# Reshaping a nanobody against a Stenotrophomonas DUF262 protein

The target is a DUF262 domain-containing protein from Stenotrophomonas.

Target sequence: MSTAAASVPLTNTEAEAIVRPLSTWAYSVDISWAHLARALKNYAADYGLNLDPDYQRGRVWTQQQQVHYLENVFRGLVPAETMVIQWACPHWDDHLYAGELPREMQILDGLQRLTTALRYLDGELRPFGRYVDDFKGTQYDVSVRSRWRFRFGIHAFQTREALLSHYLDLNTGGTPHSEAEIARVRSLLEGAQGRA

Starting nanobody, numbered sequentially along the chain: QVQLVESGGGSVQPGESLRLSCQASGRISDFRTMAWYRQAPGKQRELVARILWFGAKEYGDSAWGRFTISRDNTRNTVYLQMTSLNVEDTAVYYCNGFFVEEGPYLKPLDYWGRGTQVTVSS

Computed backbone of the complex, before any changes:
């Protein structure tokens, strides 16, 4: 039912119900890769830590994909705003929380980015064919440089519905470039190189 | 010197389950990463599952939804629970552990078991 003569403006409440914006996290902190393992140990001790919640069954990156990610990070091809790890922790601001969610920090987004960084820091991966220790003393030495970091965003969802709704919204947004479009642009580049 | 020994392989029919075990001679909690890989005849070795020291789990495409990796630090054992097995799961399954030494020469030390055969036949 609509009329063309005079639409009634939405209230803020009505507009929000239509838009359904994602909630913002309750807390955020930048964790340099130099301090990543220590930060995770501290969160595990203080809040509990779960990197395998039942909704995290996404595809794992191959080792080649993990290495490629690291190479892109060091080359500056990964936008800083995408280097975020999102968490849910119902007792973050409510020490007396006794609701339906477990009392633990659960990963919501960024598991593959996080495990890739952890594997690199442990020397398991060889971006550019090199171990982490090979870069000591250079500008790419993550043990002393703060340039490479993740932002941890921590949500204090109190219900499983709010948590899962947020998770689904995070994982159904965005459109990656198709393989066909990447191939098309590569062909354009090859043509430009060939005319030189 | 750490040794990794797999057990629990065998022959089963499609749709059945198996649980593989990997026993370590050292403390398994000293490994930052433990994993199961598999290799079928004529194919490249592929990741089945990985578990990191914070308990993060990663599954290869072939294992997704059917297999579960876990570790028990008190028994020094990593498990692979396999369900809904099919003939394409026939392979030698290898336990892999990644130990990180601290020091001025951070070199990765990974250890491999000798493998355990899993055969799924109709």
């Amino acid at each position: 039912m609509s009329t063309a003569a005079a639409s009634v403006p939405l209230t803020n409440t009505e507009a929000e119900a239509i838009v359904r914006p994602l909630s913002t996290w309750a807390y955020s902190v930048d964790i340099s890769w130099a301090h990543l393992a220590r930060a995770l140990k501290n969160y595990a001790a203080d809040y509990g830590l779960n990197l395998d919640p039942d909704y995290q069954r996404g595809r794992v990156w191959t080792q080649q994909q993990q290495v490629h990610y690291l190479e892109n990070v060091f080359r500056g091809l990964v936008p800083a705003e995408t280097m975020v790890i999102q968490w849910a922790c119902p007792h973050w601001d409510d020490h007396l929380y006794a609701g339906e969610l477990p009392r633990e920090m659960q990963i919501l987004d960024g598991l593959q980015r996080l495990t890739t960084a952890l594997r690199y820091l442990d020397g398991e991966l060889r971006p550019f064919g090199r171990y982490v220790d090979d870069f000591k003393g250079t500008q790419y030495d993550v043990s002393v440089r703060s340039r490479w970091r993740f932002r941890f965003g921590i949500h204090a969802f109190q219900t499983r519905e709010a948590l899962l709704s947020h998770y689904l919204d995070l994982n159904t947004g965005g459109t990656p470039h198709s393989e066909a479009e990447i191939a098309r642009v590569r062909s354009l580049l090859e043509g430009a190189q060939g005319r030189a | 010197q750490v040794q990794l020994v797999e057990s629990g392989g065998g022959s089963v029919q499609p749709g059945e389950s198996l649980r593989l075990s990997c026993q370590a001679s050292g403390r398994i909690s000293d490994f930052r990463t433990m994993a199961w890989y598999r290799q079928a005849p004529g194919k490249q070795r592929e990741l089945v599952a990985r578990i990191l020291w914070f308990g993060a789990k990663e599954y290869g495409d072939s294992a997704w939804g059917r297999f579960t990796i876990s570790r028990d630090n008190t028994r020094n054992t990593v498990y692979l629970q396999m369900t809904s097995l099919n003939v394409e799961d026939t392979a030698v399954y290898y336990c892999n552990g990644f130990f990180v030494e601290e020091g001025p020469y951070l070199k990765p030390l990974d250890y491999w078991g000798r493998g355990t055969q899993v055969t799924v036949s109709s």

Every structure and outcome here is a computed prediction that no experiment has checked.

## 1. E58→M

In the starting design, our first incumbent, the CDR2 residue E58 rests against the target's V60 and hydrogen-bonds to its T115. With methionine there, predicted affinity falls sharply, and the model cannot place the binder reliably. Methionine has similar reach but no carboxylate, so this spot probably needs a polar partner.

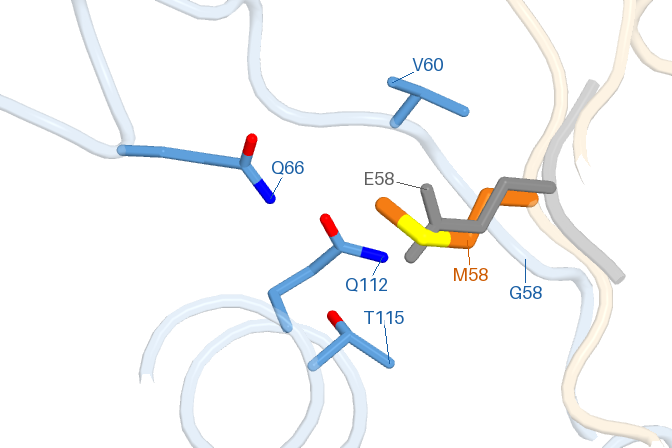
E58→M near target V60, Q66 and T115, with the old side chain gray, the new one orange and target residues blue. The close-ups each come from a single predicted structure, whose polar contacts are dashed; the description keeps to bonds found in a majority of the models.

## 2. T33→I, R50→S, F54→Y

T33 in CDR1 hydrogen-bonds to target E124. In CDR2, R50 lies against target R119, while F54 nestles among the target's L40, K41, L49 and L51.

The variant is predicted to bind far more weakly, with no trustworthy pose. Isoleucine cannot keep the hydrogen bond, serine is much shorter than arginine, and tyrosine brings a hydroxyl among leucines. Any of these could be responsible.

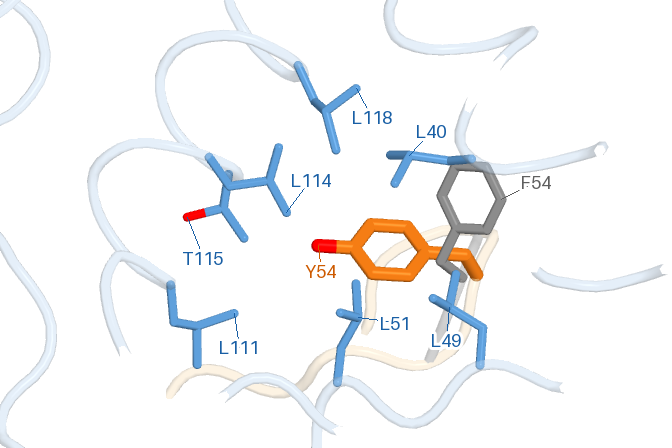
F54→Y, overlaid on the incumbent's pose, near target L40, L49, L51 and L118.

## 3. R32→K, A56→R, V100→I

CDR1's R32 forms a salt bridge with target D122 and sits near the like-charged target K41. A56 in CDR2 touches target L51, and V100 in CDR3 touches D122.

Computed binding goes down steeply, and the binder's position becomes uncertain. Replacing a small alanine with a long, charged arginine is the most drastic change, but the two conservative swaps cannot be cleared.

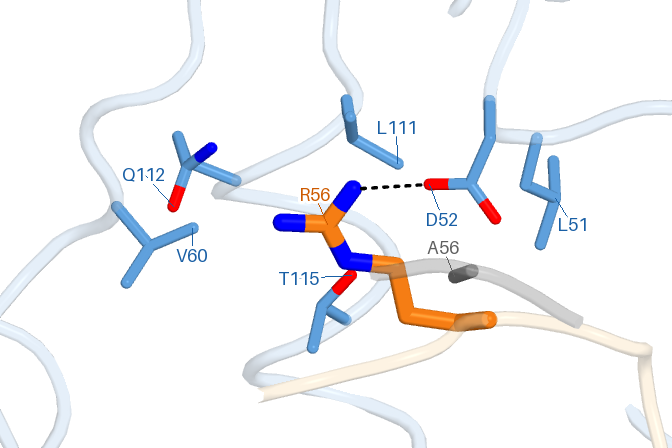
A56→R beside target L51, D52, V60 and L111.

## 4. W53→K

The CDR2 residue W53 lies across A37 and K41 on a target helix. Lysine brings a large fall in predicted affinity and leaves no dependable pose. The likely cost is twofold: a broad aromatic surface disappears, and a positive charge arrives next to the target's own lysine.

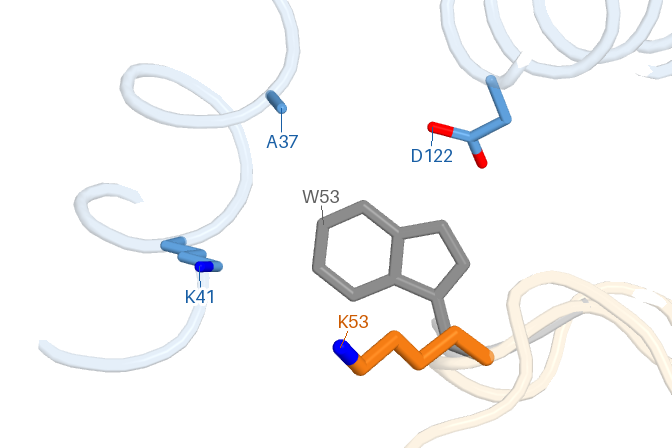
W53→K, overlaid on the incumbent's pose, near target A37, K41 and D122.

## 5. R50→S

This time the binder's R50, which presses against target R119 despite their shared charge, changes alone. The variant is predicted to bind much more weakly, and the model finds no convincing placement.

Removing an apparent repulsion does not pay here. Arginine may fill space or support nearby binder side chains in a way serine cannot. This swap could also account for variant 2 on its own.

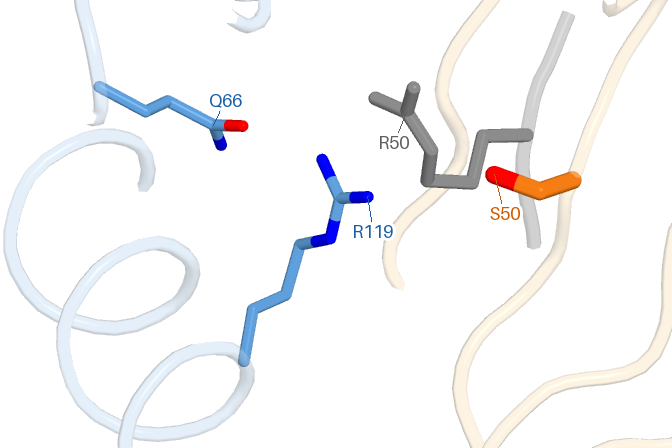
R50→S near target Q66 and R119.

## 6. P104→E

P104 in CDR3 only grazes the target's D133 and K136. With glutamate in its place, predicted affinity rises, and this variant becomes the incumbent.

E104 makes no consistent target contact in this model, though the binder's E58 gains a hydrogen bond to target Q66. The contacts do not really explain the gain. Removing proline's backbone constraint may let CDR3 settle more comfortably.

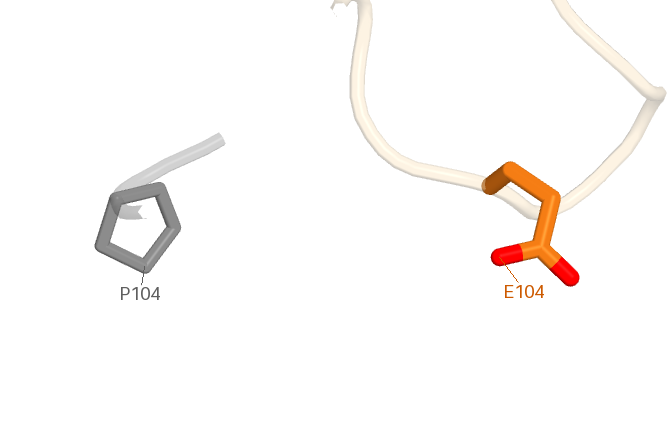
P104→E, with the old binder overlaid on the new pose and no target residue near enough to show.

## 7. T33→S, A56→F, K57→Q

The binder's T33 hydrogen-bonds to target E124, A56 touches target L51, and the neighboring CDR2 residue K57 forms a salt bridge with target D52.

Computed binding goes down a long way, and no reliable pose emerges. Glutamine gives up the salt bridge, and phenylalanine may be too big for alanine's place, but the swaps cannot be judged separately.

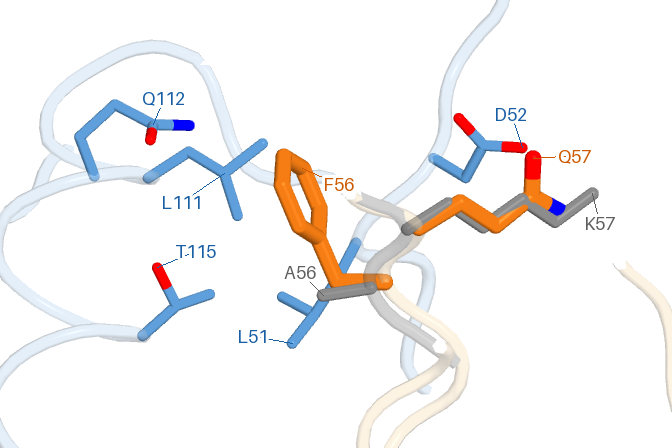
A56→F and K57→Q, overlaid on the incumbent's pose, near target L51, D52 and L111.

## 8. L52→F

L52 in CDR2 sits against T115 and L118 on a target helix. The phenylalanine variant is predicted to bind more weakly, so the incumbent stays.

The ring touches T115 and R119 instead. In CDR3, E104 gains a backbone hydrogen bond to target K136, and Y105 meets target D133. However, T33 loses its close fit against target E124, as does R50 against R119. In this setting, the larger ring seems to unsettle its neighbors.

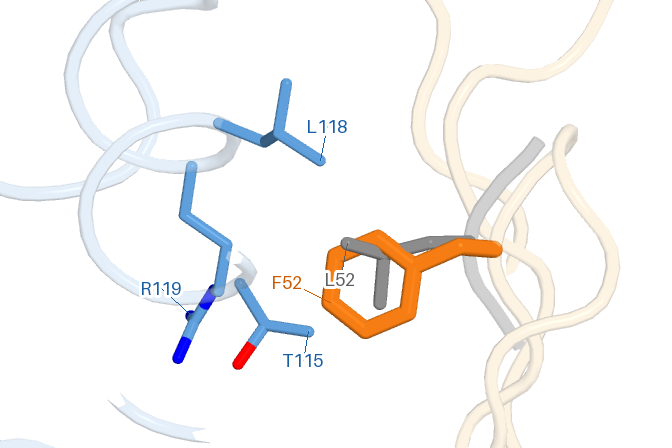
L52→F against target T115, L118 and R119.

## 9. L52→F, F99→Y, P108→K

The same swap at L52, next to target T115 and L118, now comes with two in CDR3. F99 has no regular target contact, and P108 touches target D122. Together they raise predicted affinity, and all three pass into the new incumbent.

F52 again meets T115 and R119. Y99 stays clear of the target, while K108 leans on target G123 and hydrogen-bonds to its backbone. W53 adds contact with target L40 and a hydrogen bond to D122, and F54 trades target K41 for T115. T33 and R50 loosen as before.

Since L52→F alone was unfavorable, one or both CDR3 swaps apparently change the balance. K108's new bond is a plausible contributor, though it is not isolated.

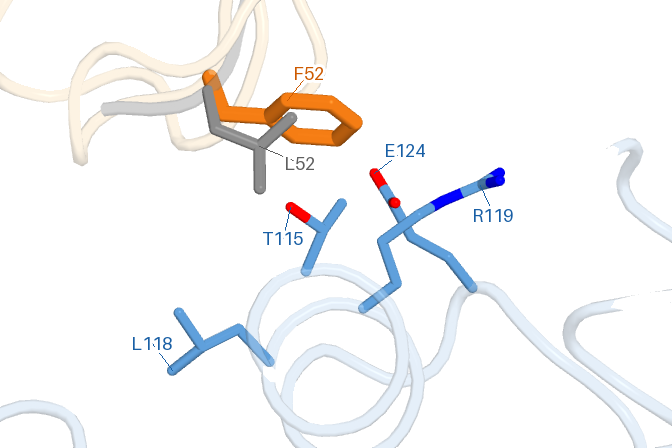
L52→F in the triple variant, near target T115, L118, R119 and E124.

## 10. E104→P

In the incumbent, the binder's E104 makes a backbone hydrogen bond to target K136. Restoring proline sends computed binding far down and leaves the pose unresolved.

This agrees with variant 6. Proline stiffens the loop and lacks a backbone NH, either of which could disrupt how CDR3 meets the target. Backbone freedom may matter more here than glutamate's charge.

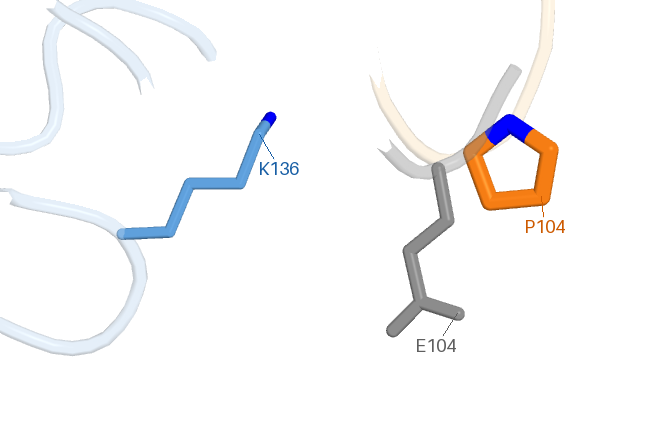
E104→P near target K136.

## 11. K57→G, F98→M, K108→Y

The binder's K57 pairs with target D52, F98 in CDR3 rests on target E124, and K108 hydrogen-bonds to the backbone of target G123.

Predicted affinity falls heavily, and the model cannot settle on a placement. A salt bridge, an aromatic contact and lysine's hydrogen-bonding tip are all given up at once, so their shares of the loss are unknown.

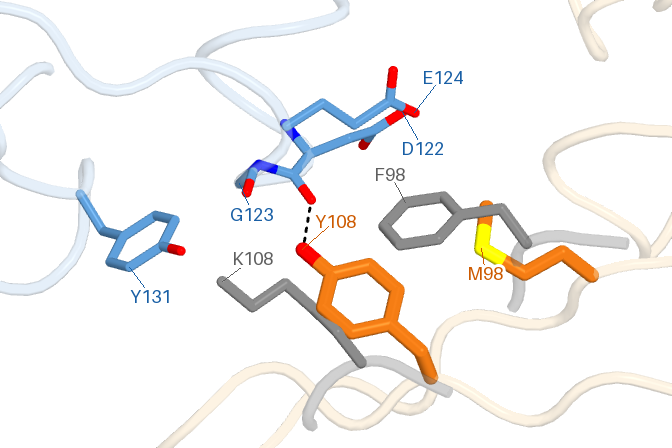
K108→Y and F98→M near target D122, G123, E124 and Y131.

## 12. F52→L

The binder's F52 spans target T115 and R119. Returning it to leucine, with Y99 and K108 still present, gives a variant predicted to bind more weakly.

Leucine touches only T115. F54 regains target K41, and E58 its hydrogen bond to T115. But W53 loses its links to target L40 and D122, and F54 leaves T115. Read alongside variant 8, this suggests that phenylalanine helps only with the altered CDR3.

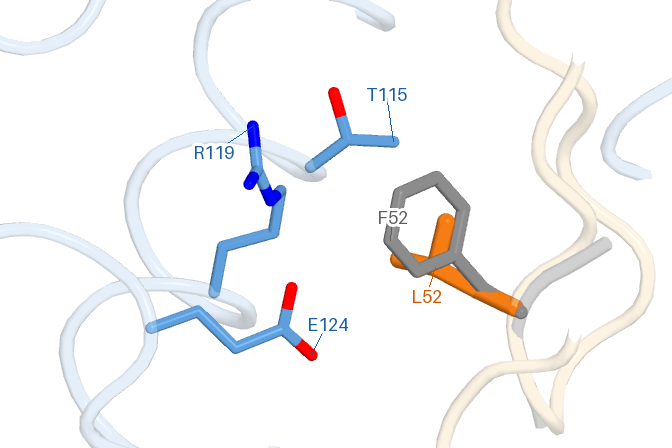
F52→L near target T115, R119 and E124.

## 13. F52→Y

This swap adds a hydroxyl to the binder ring that lies on target T115 and R119. Computed binding goes down sharply.

Tyrosine keeps both contacts, but the hydrogen bonds from binder T33 to target E124 and from binder E58 to target Q66 disappear. The site may have room for a phenyl ring and little more, so that the hydroxyl disturbs the polar contacts around it.

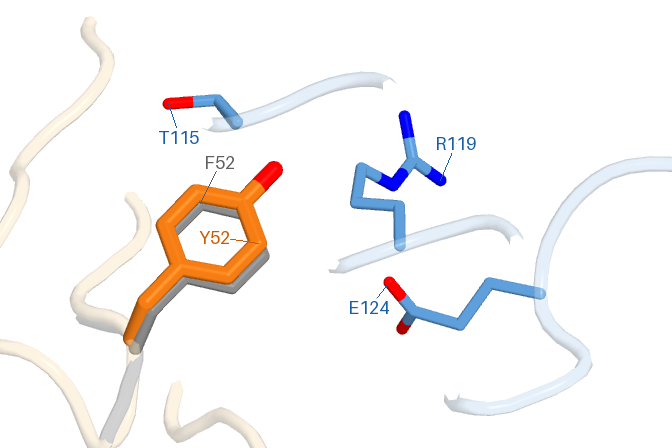
F52→Y near target T115, R119 and E124.

## 14. T33→S

T33 in CDR1 hydrogen-bonds to target E124, and serine keeps its hydroxyl while dropping the methyl group. The variant is predicted to bind more tightly and takes over as the incumbent.

S33 only brushes E124, and W53 loses its hydrogen bond to target D122, so the contacts do not explain the improvement. A smaller residue may ease crowding. The result also points toward the other swaps in variant 7, although the background has changed since then.

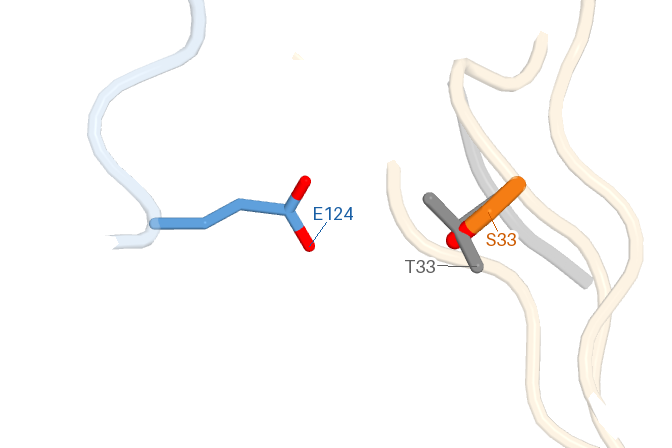
T33→S beside target E124.

## 15. R32→Y, S33→I, F54→W

The binder's R32 holds its salt bridge to target D122, S33 skims target E124, and F54 sits among target L51, T115 and L118.

Predicted affinity falls a great deal, with no credible pose. The variant removes a charge pair and adds bulk at two positions that may have little room. No single swap can be blamed.

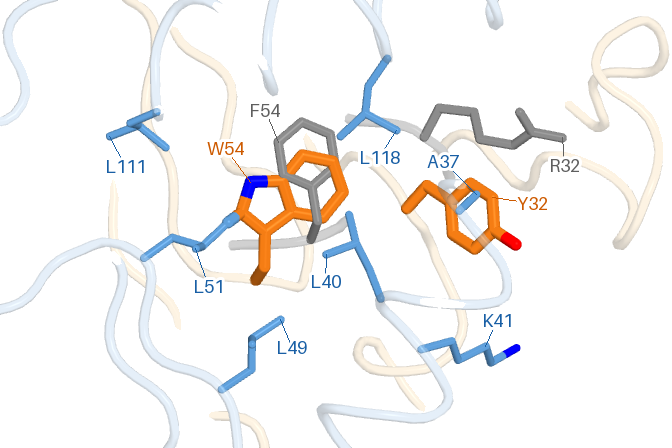
F54→W and R32→Y near target K41, L49, L51 and L118.

## 16. S33→A

The binder's S33 makes only glancing contact with target E124, and alanine removes its hydroxyl. Computed binding goes down.

A33 has no lasting target contact, and K108 loses both its fit against target G123 and its hydrogen bond there. Small size alone is evidently not enough. Serine may offer a hydroxyl that helps organize the nearby loops without threonine's extra bulk.

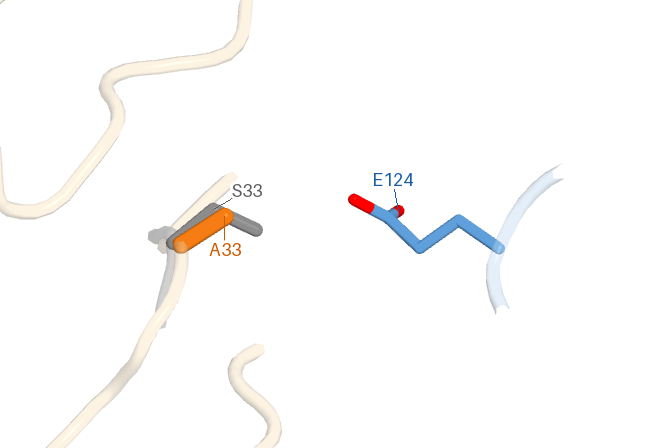
S33→A beside target E124.

## 17. L109→F

L109 in CDR3 has no steady partner on the target. With phenylalanine, predicted affinity is essentially unchanged, and the incumbent stays.

The ring finds no partner either, although binder E58 loses its hydrogen bond to target Q66. Extra hydrophobic surface probably offers little when it does not reach the target.

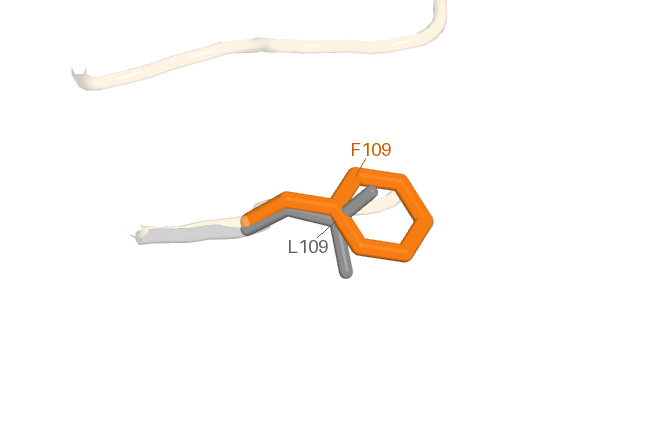
L109→F, with no target residue near enough to show.

## 18. F54→H

The binder's F54 fills a largely hydrophobic patch formed by target L51, T115 and L118. The histidine variant is predicted to bind more weakly.

H54 keeps only the contact with L51. Its smaller, more polar ring probably covers the patch less well. Tyrosine and tryptophan were tried only alongside other swaps, so this is the cleanest evidence for phenylalanine here.

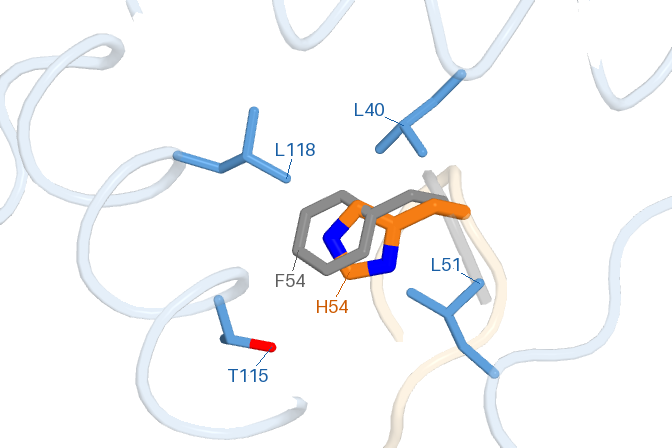
F54→H near target L40, L51, T115 and L118.

## What the predictions favor

The best design is variant 14, which carries T33→S, L52→F, F99→Y, P104→E and P108→K. It is predicted to bind far more tightly than the starting nanobody, with a confidently modelled interface.

Final sequence: QVQLVESGGGSVQPGESLRLSCQASGRISDFRSMAWYRQAPGKQRELVARIFWFGAKEYGDSAWGRFTISRDNTRNTVYLQMTSLNVEDTAVYYCNGFYVEEGEYLKKLDYWGRGTQVTVSS

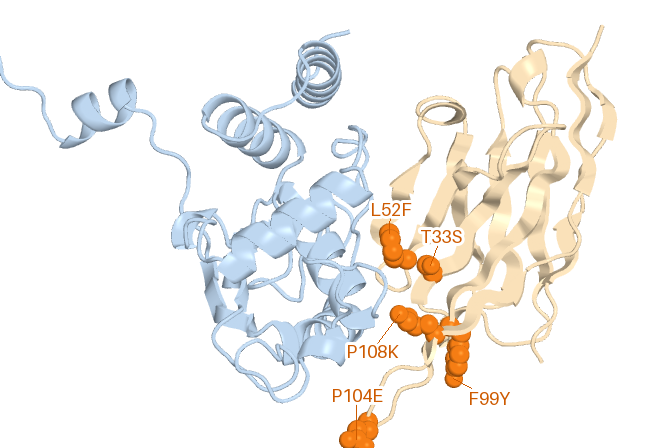
The final complex, with the target pale blue, the binder pale orange and side chains that differ from the start as orange spheres.

The predictions favor an aromatic core in CDR2. W53 covers target A37, L40 and K41, and F54 covers target L51, T115 and L118. F52 lies on target T115 and R119, but is preferred to leucine only with the Y99 and K108 pair in place.

Charged residues surround that core. Binder E58 hydrogen-bonds to target Q66 and forms a salt bridge with R119, and R50 is worth keeping despite facing that same arginine. The binder's R32, K57 and D61 pair with the target's D122, D52 and R59, respectively, and framework W64 bonds to the backbone of target R57. These four were never changed alone, so their individual worth is less certain.

CDR3 relies heavily on hydrogen bonds involving backbone atoms: E104 to target K136, L106 to D133, and K108 to G123. In CDR1, position 33 does best with serine's small, polar side chain.

The single swaps argue against proline at binder position 104, alanine at 33, serine at 50, tyrosine at 52, lysine at 53, histidine at 54 and methionine at 58. Bulky replacements for A56 also look risky, though they appeared only in combinations.